# Reading a nanobody interface with CqsS

The target was the CqsS protein of Jannaschia aquimarina, in a sequence that may represent just one of its domains. The site combined a helical face with a neighbouring strand and nearby loops, presenting both charged and nonpolar side chains.

Target sequence: MNYPSETNAAGKEPLQTDQKVQVVVAEDDASSRFILCRMLGRLGCEVVRALDGEHSVRMARMFDAPIVFMDLNMPGTDGYEAVRIIRSEPALAKLRVVAVTGDVSEKAVRSCAEAGFDALLPKPVRIEDLEAELALARH

The binder was a nanobody (VHH) of 117 residues.

Starting sequence: QVQLVESGGGLVQSGDSLRLSCTASGRTDGIYLMGWYRQAPGKRRELVADINKGLTPYYADSVKGRFTISRDNTKDTVYLQMNSLKPEDTAVYYCNAWDSESNIPYWGKGTQVTVSS

Here is the predicted structure of the unmutated complex.
């Protein structure tokens, strides 16, 4: 779901540049998704939502997104399988894929490293962490 | 920021031994897990072994009994002793580190290990 406020600069004239960063948020939980989307919107992003891992891959490809924030535990295609698909596609080689999870155990970090995630953000996610990941995705 | 530099790769014969090392530099005091992953051509990257700050090792099933991981916390260095090498062990071996304050796994550039039959 795209937020209308992303195109409304709160009574300001639109900027001359309209190069808003389009980012994918893959999260099936509506409350978690809403919070992430609001934080990213405050950082100037246009957010493309996905409800499972396969959907996130399609959205990243369609919108040429530089980054996906991906919850690991989703119905259907989970985050681990999604990142494996992403890493198998040369066209998505530079896509930054960031895991969002409540589990930061040694087992979880091994799984994330093996699957090919670029970073792991523990829940609850902080806006400062999202800003840092956006900066890394741009260079 | 953390940088990882691997060394010790090479070409060996089946049955030989090889020792890899990896030194972390930069802001290393939060690193709690260091280890090795490998990737052969056309294959997925897979865990080989890792070791936490408390020196508790973890091994993939395919290398148990043949490989030994160790860590020197005073030098921020991890070692992988690879004995009884097989052609199946041929891969690029990547050093990996996880920091408790960072949200980014750190990766070395990798070192080639080639085991001829």
């Amino acid at each position: 779901m795209n937020y209308p406020s992303e195109t409304n600069a709160a009574g300001k004239e639109p900027l001359q540049t309209d190069q808003k960063v389009q980012v994918v948020v893959a999260e099936d939980d509506a409350s978690s998704r809403f919070i992430l989307c609001r934080m990213l919107g405050r950082l100037g992003c246009e957010v493309v939502r996905a409800l499972d891992g396969e959907h996130s891959v399609r959205m990243a490809r369609m919108f040429d997104a530089p980054i996906v924030f991906m919850d690991l535990n989703m119905p259907g295609t989970d985050g681990y399988e999604a990142v494996r698909i992403i890493r198998s596609e040369p066209a998505l080689a530079k896509l930054r894929v960031v895991a969002v999870t409540g589990d930061v155990s040694e087992k979880a970090v091994r799984s994330c490293a093996e699957a090919g995630f670029d970073a792991l953000l523990p829940k609850p996610v902080r806006i400062e962490d999202l800003e840092a990941e956006l900066a890394l995705a741009r260079h | 920021q953390v940088q990882l530099v691997e060394s010790g790769g090479g070409l060996v014969q089946s049955g030989d031994s090889l020792r890899l090392s990896c030194t972390a530099s930069g802001r290393t005091d939060g690193i709690y897990l260091m280890g090795w992953y490998r990737q052969a051509p056309g294959k997925r990257r897979e865990l080989v072994a890792d070791i936490n700050k408390g020196l508790t090792p973890y091994y993939a099933d395919s290398v148990k009994g043949r490989f030994t991981i160790s860590r020197d916390n005073t030098k921020d260095t991890v070692y992988l002793q690879m004995n009884s090498l097989k052609p199946e062990d041929t891969a690029v071996y990547y050093c990996n580190a996880w920091d408790s304050e960072s949200n980014i796994p750190y990766w070395g550039k990798g070192t080639q290990v080639t085991v001829s039959s």

All structures and binding effects described here were computed, and none was measured. Numbering runs sequentially along each chain and follows no antibody scheme. Each variant was made from, and compared with, the baseline, meaning the best design up to that point.

## CDR2 beside the target helix

The mutation N52R replaced a CDR2 asparagine that lay against the target's Glu106 and hydrogen-bonded to it. Predicted affinity fell sharply, and no reliable pose emerged. Although arginine complements glutamate in charge, its length probably did not suit a spot where a short amide already reached its partner.

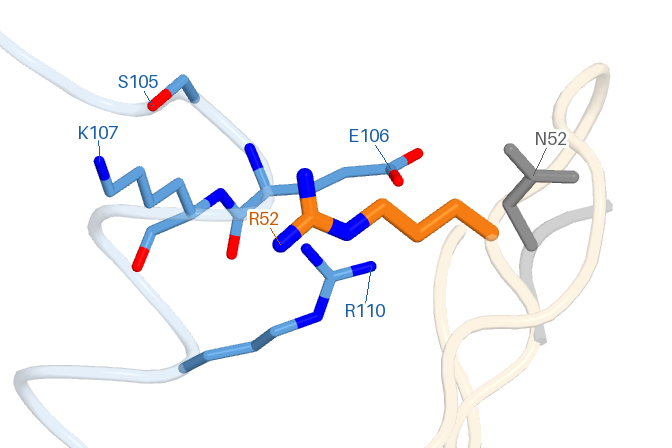
N52R laid onto the baseline pose, with the old side chain gray, the new one orange, and target residues including Glu106, Lys107 and Arg110 blue. Here and below, any dashes link polar atoms that lie close in one sampled model; the text counts only contacts that most of the models share.

## CDR3 and CDR1 across strand and helix

In CDR3, N103R changed a residue that touched the target's Leu121 and shared a backbone hydrogen bond with Leu120 on the same strand. Predicted affinity was essentially unchanged, and the baseline stayed. The arginine met the target's Pro122 and formed a salt bridge with Asp129, but it lacked the backbone bond and approached the target's Arg126. These gains and costs may have cancelled.

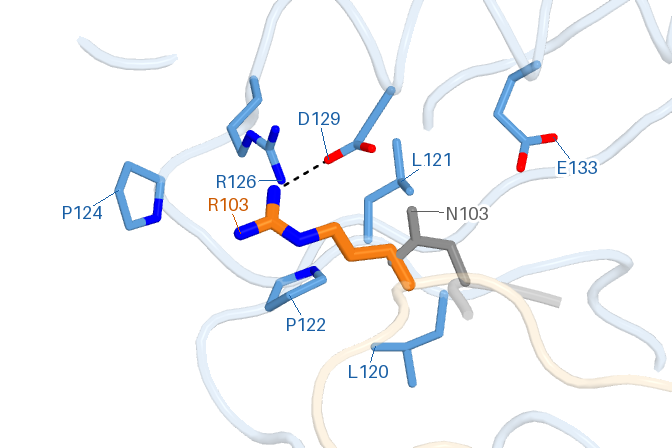
N103R with target Leu120, Pro122, Arg126 and Asp129.

W98T exchanged the CDR3 tryptophan that rested on the target's Val109 and Leu120. This variant scored far below the baseline and could not be placed with confidence. Threonine was probably too small to span helix and strand as the broad indole ring had.

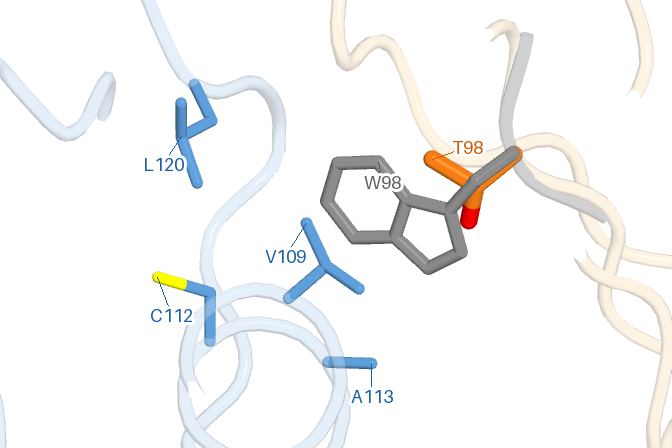
W98T superimposed on the baseline pose, with target Val109, Cys112, Ala113 and Leu120.

In CDR1, L33I altered a leucine lying against the target's Glu106. The predicted effect was strongly negative, leaving the pose uncertain. The two side chains are equal in size, so shape was the likely cause: isoleucine branches closer to the backbone.

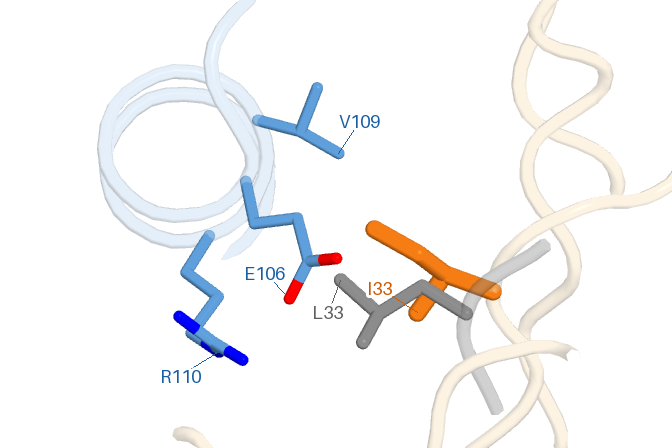
L33I beside target Glu106, Val109 and Arg110.

Back in CDR3, I104W replaced an isoleucine that touched the target's Leu136. Predicted affinity decreased greatly. There was no dependable complex to inspect, but a large, rigid ring may have been hard to accommodate here.

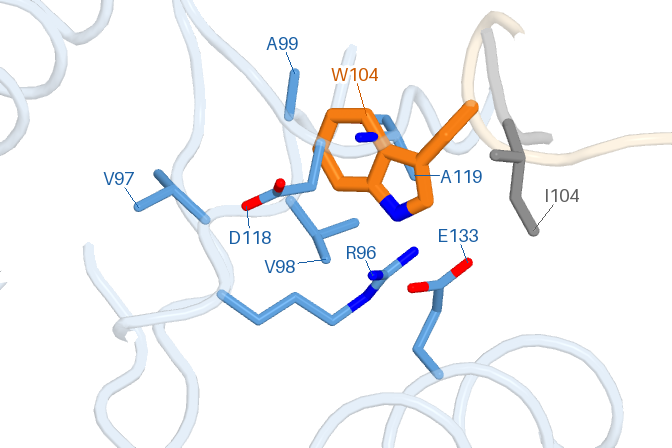
I104W overlaid on the baseline pose, near target Arg96, Asp118, Ala119 and Glu133.

## CDR2 at the target's Arg110

Y58D put aspartate in place of a CDR2 tyrosine that leaned on the target's Arg110. The variant came out behind in the prediction. Aspartate kept that contact and added a salt bridge, while the binder's Asn52 lost its packing against the target's Glu106. A charge pair, which must shed water to form, apparently did not repay the loss of the aromatic surface.

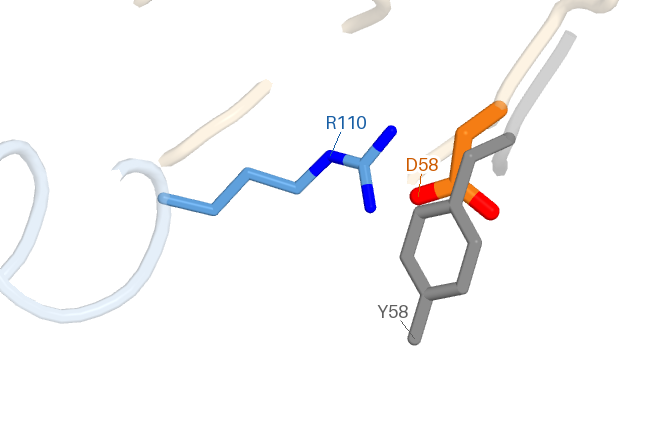
Y58D and target Arg110.

## CDR3 along the strand

N103G removed the side chain of the binder's Asn103, which touched the target's Leu121 and bonded through its backbone to Leu120. Predicted affinity fell steeply, with no trustworthy pose. Glycine can make the same backbone bond, but its flexibility and lack of packing surface may have loosened the loop.

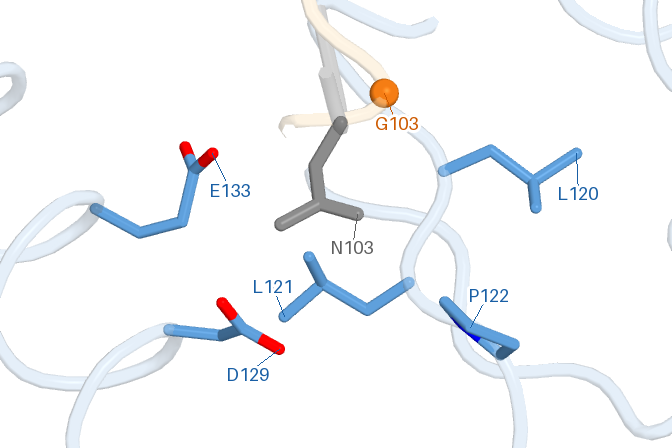
N103G with target Leu120, Leu121 and Pro122.

N103F gave the same strand-facing asparagine position an aromatic ring. Predicted affinity rose, and this variant became the baseline. Phenylalanine retained the backbone bond and settled against the target's Val104, Leu120 and Pro122, although the binder's Trp98 lost contact with that leucine. Covering this nonpolar patch while staying paired with the strand probably accounted for the gain.

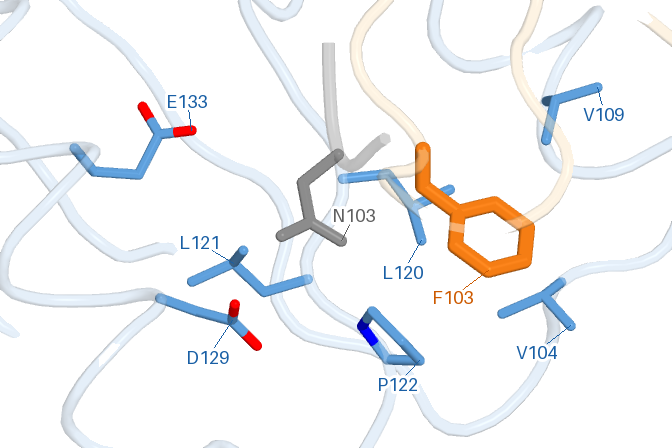
N103F among target Val104, Leu120, Leu121 and Pro122.

## The CDRs and the target's charged residues

D50G removed a CDR2 aspartate that formed a salt bridge with the target's Arg110. The variant came out far behind in the prediction and had no well-defined placement. Loss of the charge pair was a plausible cause, perhaps compounded by a more flexible backbone.

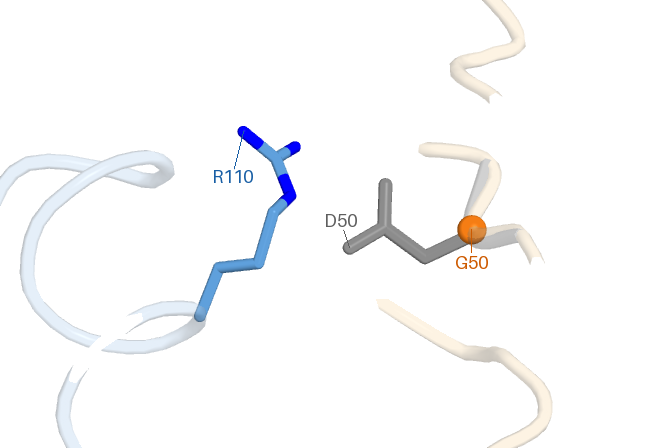
D50G laid onto the baseline pose beside target Arg110.

I104R changed the CDR3 isoleucine, which had no consistent target contact in the current baseline. Predicted affinity increased, and the mutation was carried forward with N103F. Arginine formed a salt bridge with the target's Glu133 and touched Leu136, despite the like charge of the target's Arg96 nearby. Unlike tryptophan, it offered a flexible chain with a charged tip, which probably let it fit while reaching the acid.

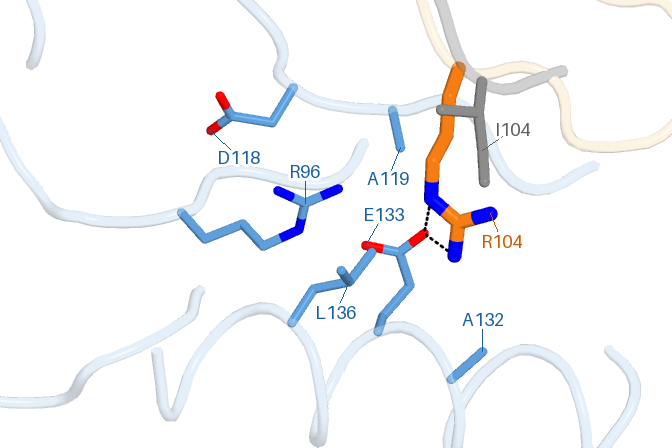
I104R with target Arg96, Glu133 and Leu136.

L33K introduced lysine where the CDR1 leucine contacted the target's Glu106. Predicted affinity decreased sharply, and no convincing pose was found. Together with the isoleucine result, this suggested that leucine's particular nonpolar shape mattered more than a chance to pair charges.

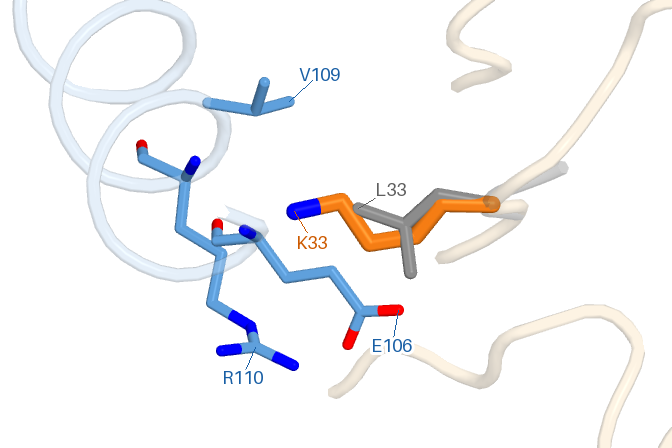
L33K superimposed on the baseline pose, with target Glu106, Val109 and Arg110.

D50E added one methylene to the CDR2 aspartate that touched the target's Arg110 and paired with its charge. The variant scored far below the baseline. Glutamate preserved both interactions but came close to the target's Glu106, where repulsion may have been costly. Taken with the glycine result, this pointed to a need for both negative charge and short reach.

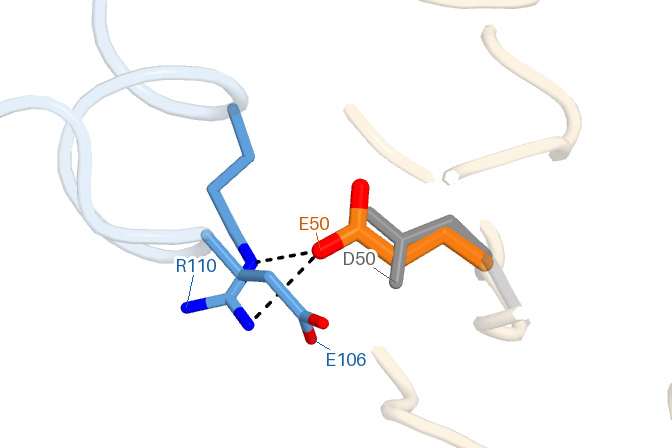
D50E with target Glu106 and Arg110.

## CDR3 at the strand and adjoining loop

F103Y added a hydroxyl to the binder's Phe103, which contacted the target's Val104, Leu120 and Pro122. The predicted effect was neutral, so phenylalanine stayed. Tyrosine reproduced the packing and the backbone bond, suggesting that the ring did the work and the hydroxyl was merely tolerated.

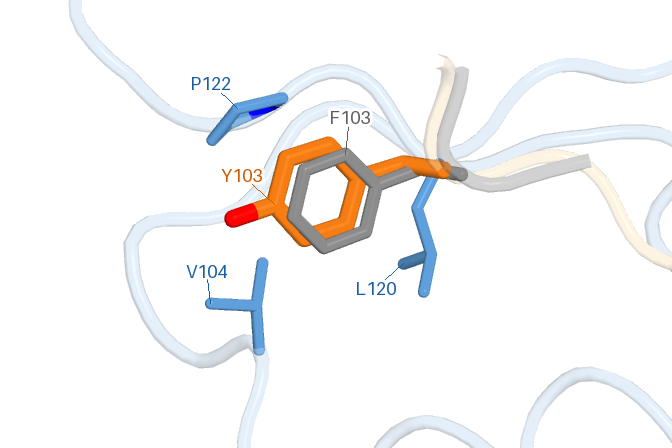
F103Y against target Val104, Leu120 and Pro122.

F103R swapped that same ring, on the same patch, for arginine. Predicted affinity fell. The backbone bond and the contact with the target's Pro122 survived, and a salt bridge to its Asp129 appeared. However, packing on the target's Val104 and Leu120 was lost, as was the bridge from the binder's Arg104 to the target's Glu133. Arginine had earlier only matched asparagine, so both results suggested that nonpolar coverage was worth more here than a charge pair.

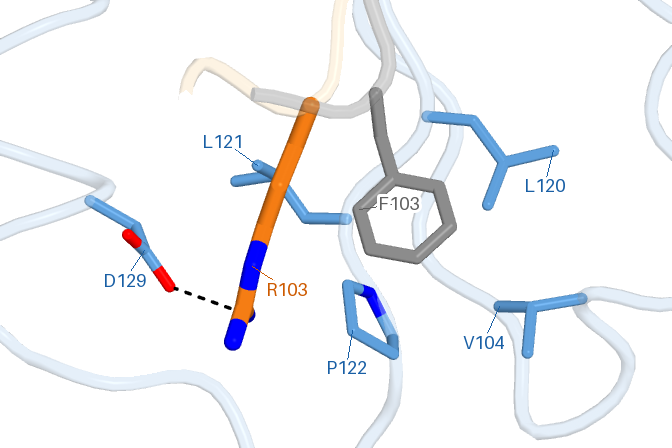
F103R with target Val104, Leu120, Pro122 and Asp129.

P105F replaced a CDR3 proline that touched the target's Asp118. Predicted affinity rose greatly, and the mutation joined N103F and I104R in the baseline. The new residue lay against the target's Val109, Cys112, Ala113, Phe117, Asp118 and Ala119, and made a backbone hydrogen bond with Asp118. Proline has no amide hydrogen to donate, so the change may have both enabled backbone pairing and filled the space between helix and strand.

Contacts also shifted elsewhere. The binder's Tyr32 gained packing and a hydrogen bond with the target's Glu106, and the binder's Leu33 reached the target's Val109. On CDR3, Trp98 lost a contact with the target's Ala113, and Phe103 no longer rested on the target's Val104 and Leu120 side chains. Some of the gain may therefore have come from a reseating of the interface.

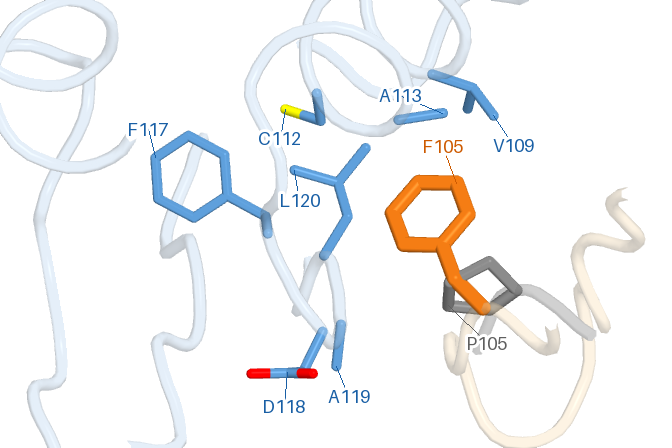
P105F among target Val109, Cys112, Ala113, Phe117, Asp118 and Ala119.

## CDR1 at the target's Glu106

Y32G removed the CDR1 tyrosine that touched and hydrogen-bonded to the target's Glu106. The variant scored about level with the baseline and was not adopted. Glycine made no lasting target contact. Elsewhere, the binder's Tyr37 gained a hydrogen bond to the backbone of the target's Arg110, and the binder's Leu47 gained packing on that arginine as Asp50 lost it. The binder's Asn52 also moved against the target's Glu106. Either these shifts compensated, or the tyrosine had contributed little.

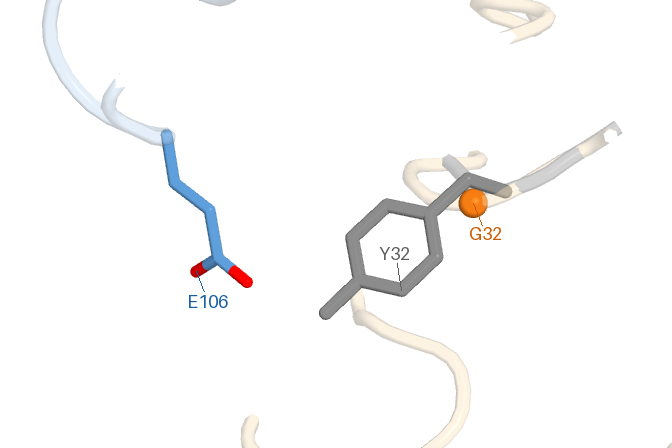
Y32G beside target Glu106.

## The interface as a whole

The best design carried N103F, I104R and P105F, three adjacent mutations in CDR3. It came out far ahead of the starting nanobody in the prediction, with a confidently modelled interface.

Final sequence: QVQLVESGGGLVQSGDSLRLSCTASGRTDGIYLMGWYRQAPGKRRELVADINKGLTPYYADSVKGRFTISRDNTKDTVYLQMNSLKPEDTAVYYCNAWDSESFRFYWGKGTQVTVSS

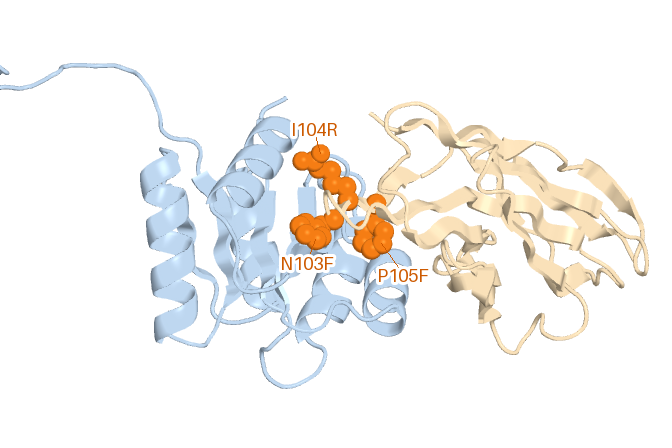
The whole final complex, with the target pale blue, the binder pale orange and the side chains that differ from the start as orange spheres.

The predictions favored a CDR3 that paired its backbone with the target's Asp118 and Leu120 and covered the surrounding nonpolar surface. At binder position 105, phenylalanine gave the largest predicted gain. Position 103 suited phenylalanine or tyrosine, and its ring ended up against the target's Leu121, Pro122 and Asp129. Binder position 104 suited an arginine able to reach the target's Glu133.

Along the helix, the predictions favored keeping the binder's Leu33 and Trp98 against the target's Val109, the short Asn52 against the target's Glu106, and Asp50 and Tyr58 against the target's Arg110. The binder's Tyr32 appeared dispensable. Framework residues Tyr37, Leu47 and Trp107 contacted the target around Ala113 and Glu114, but their preferences went untested.

The predictions disfavored glycine at binder positions 50 and 103, threonine at 98, tryptophan at 104, and even the conservative changes L33I and D50E. They also argued against trading a well-fitted side chain for an apparent charge match, as at positions 33, 52 and 58. Added charge raised predicted affinity only at position 104, where the previous side chain had no consistent contact to lose.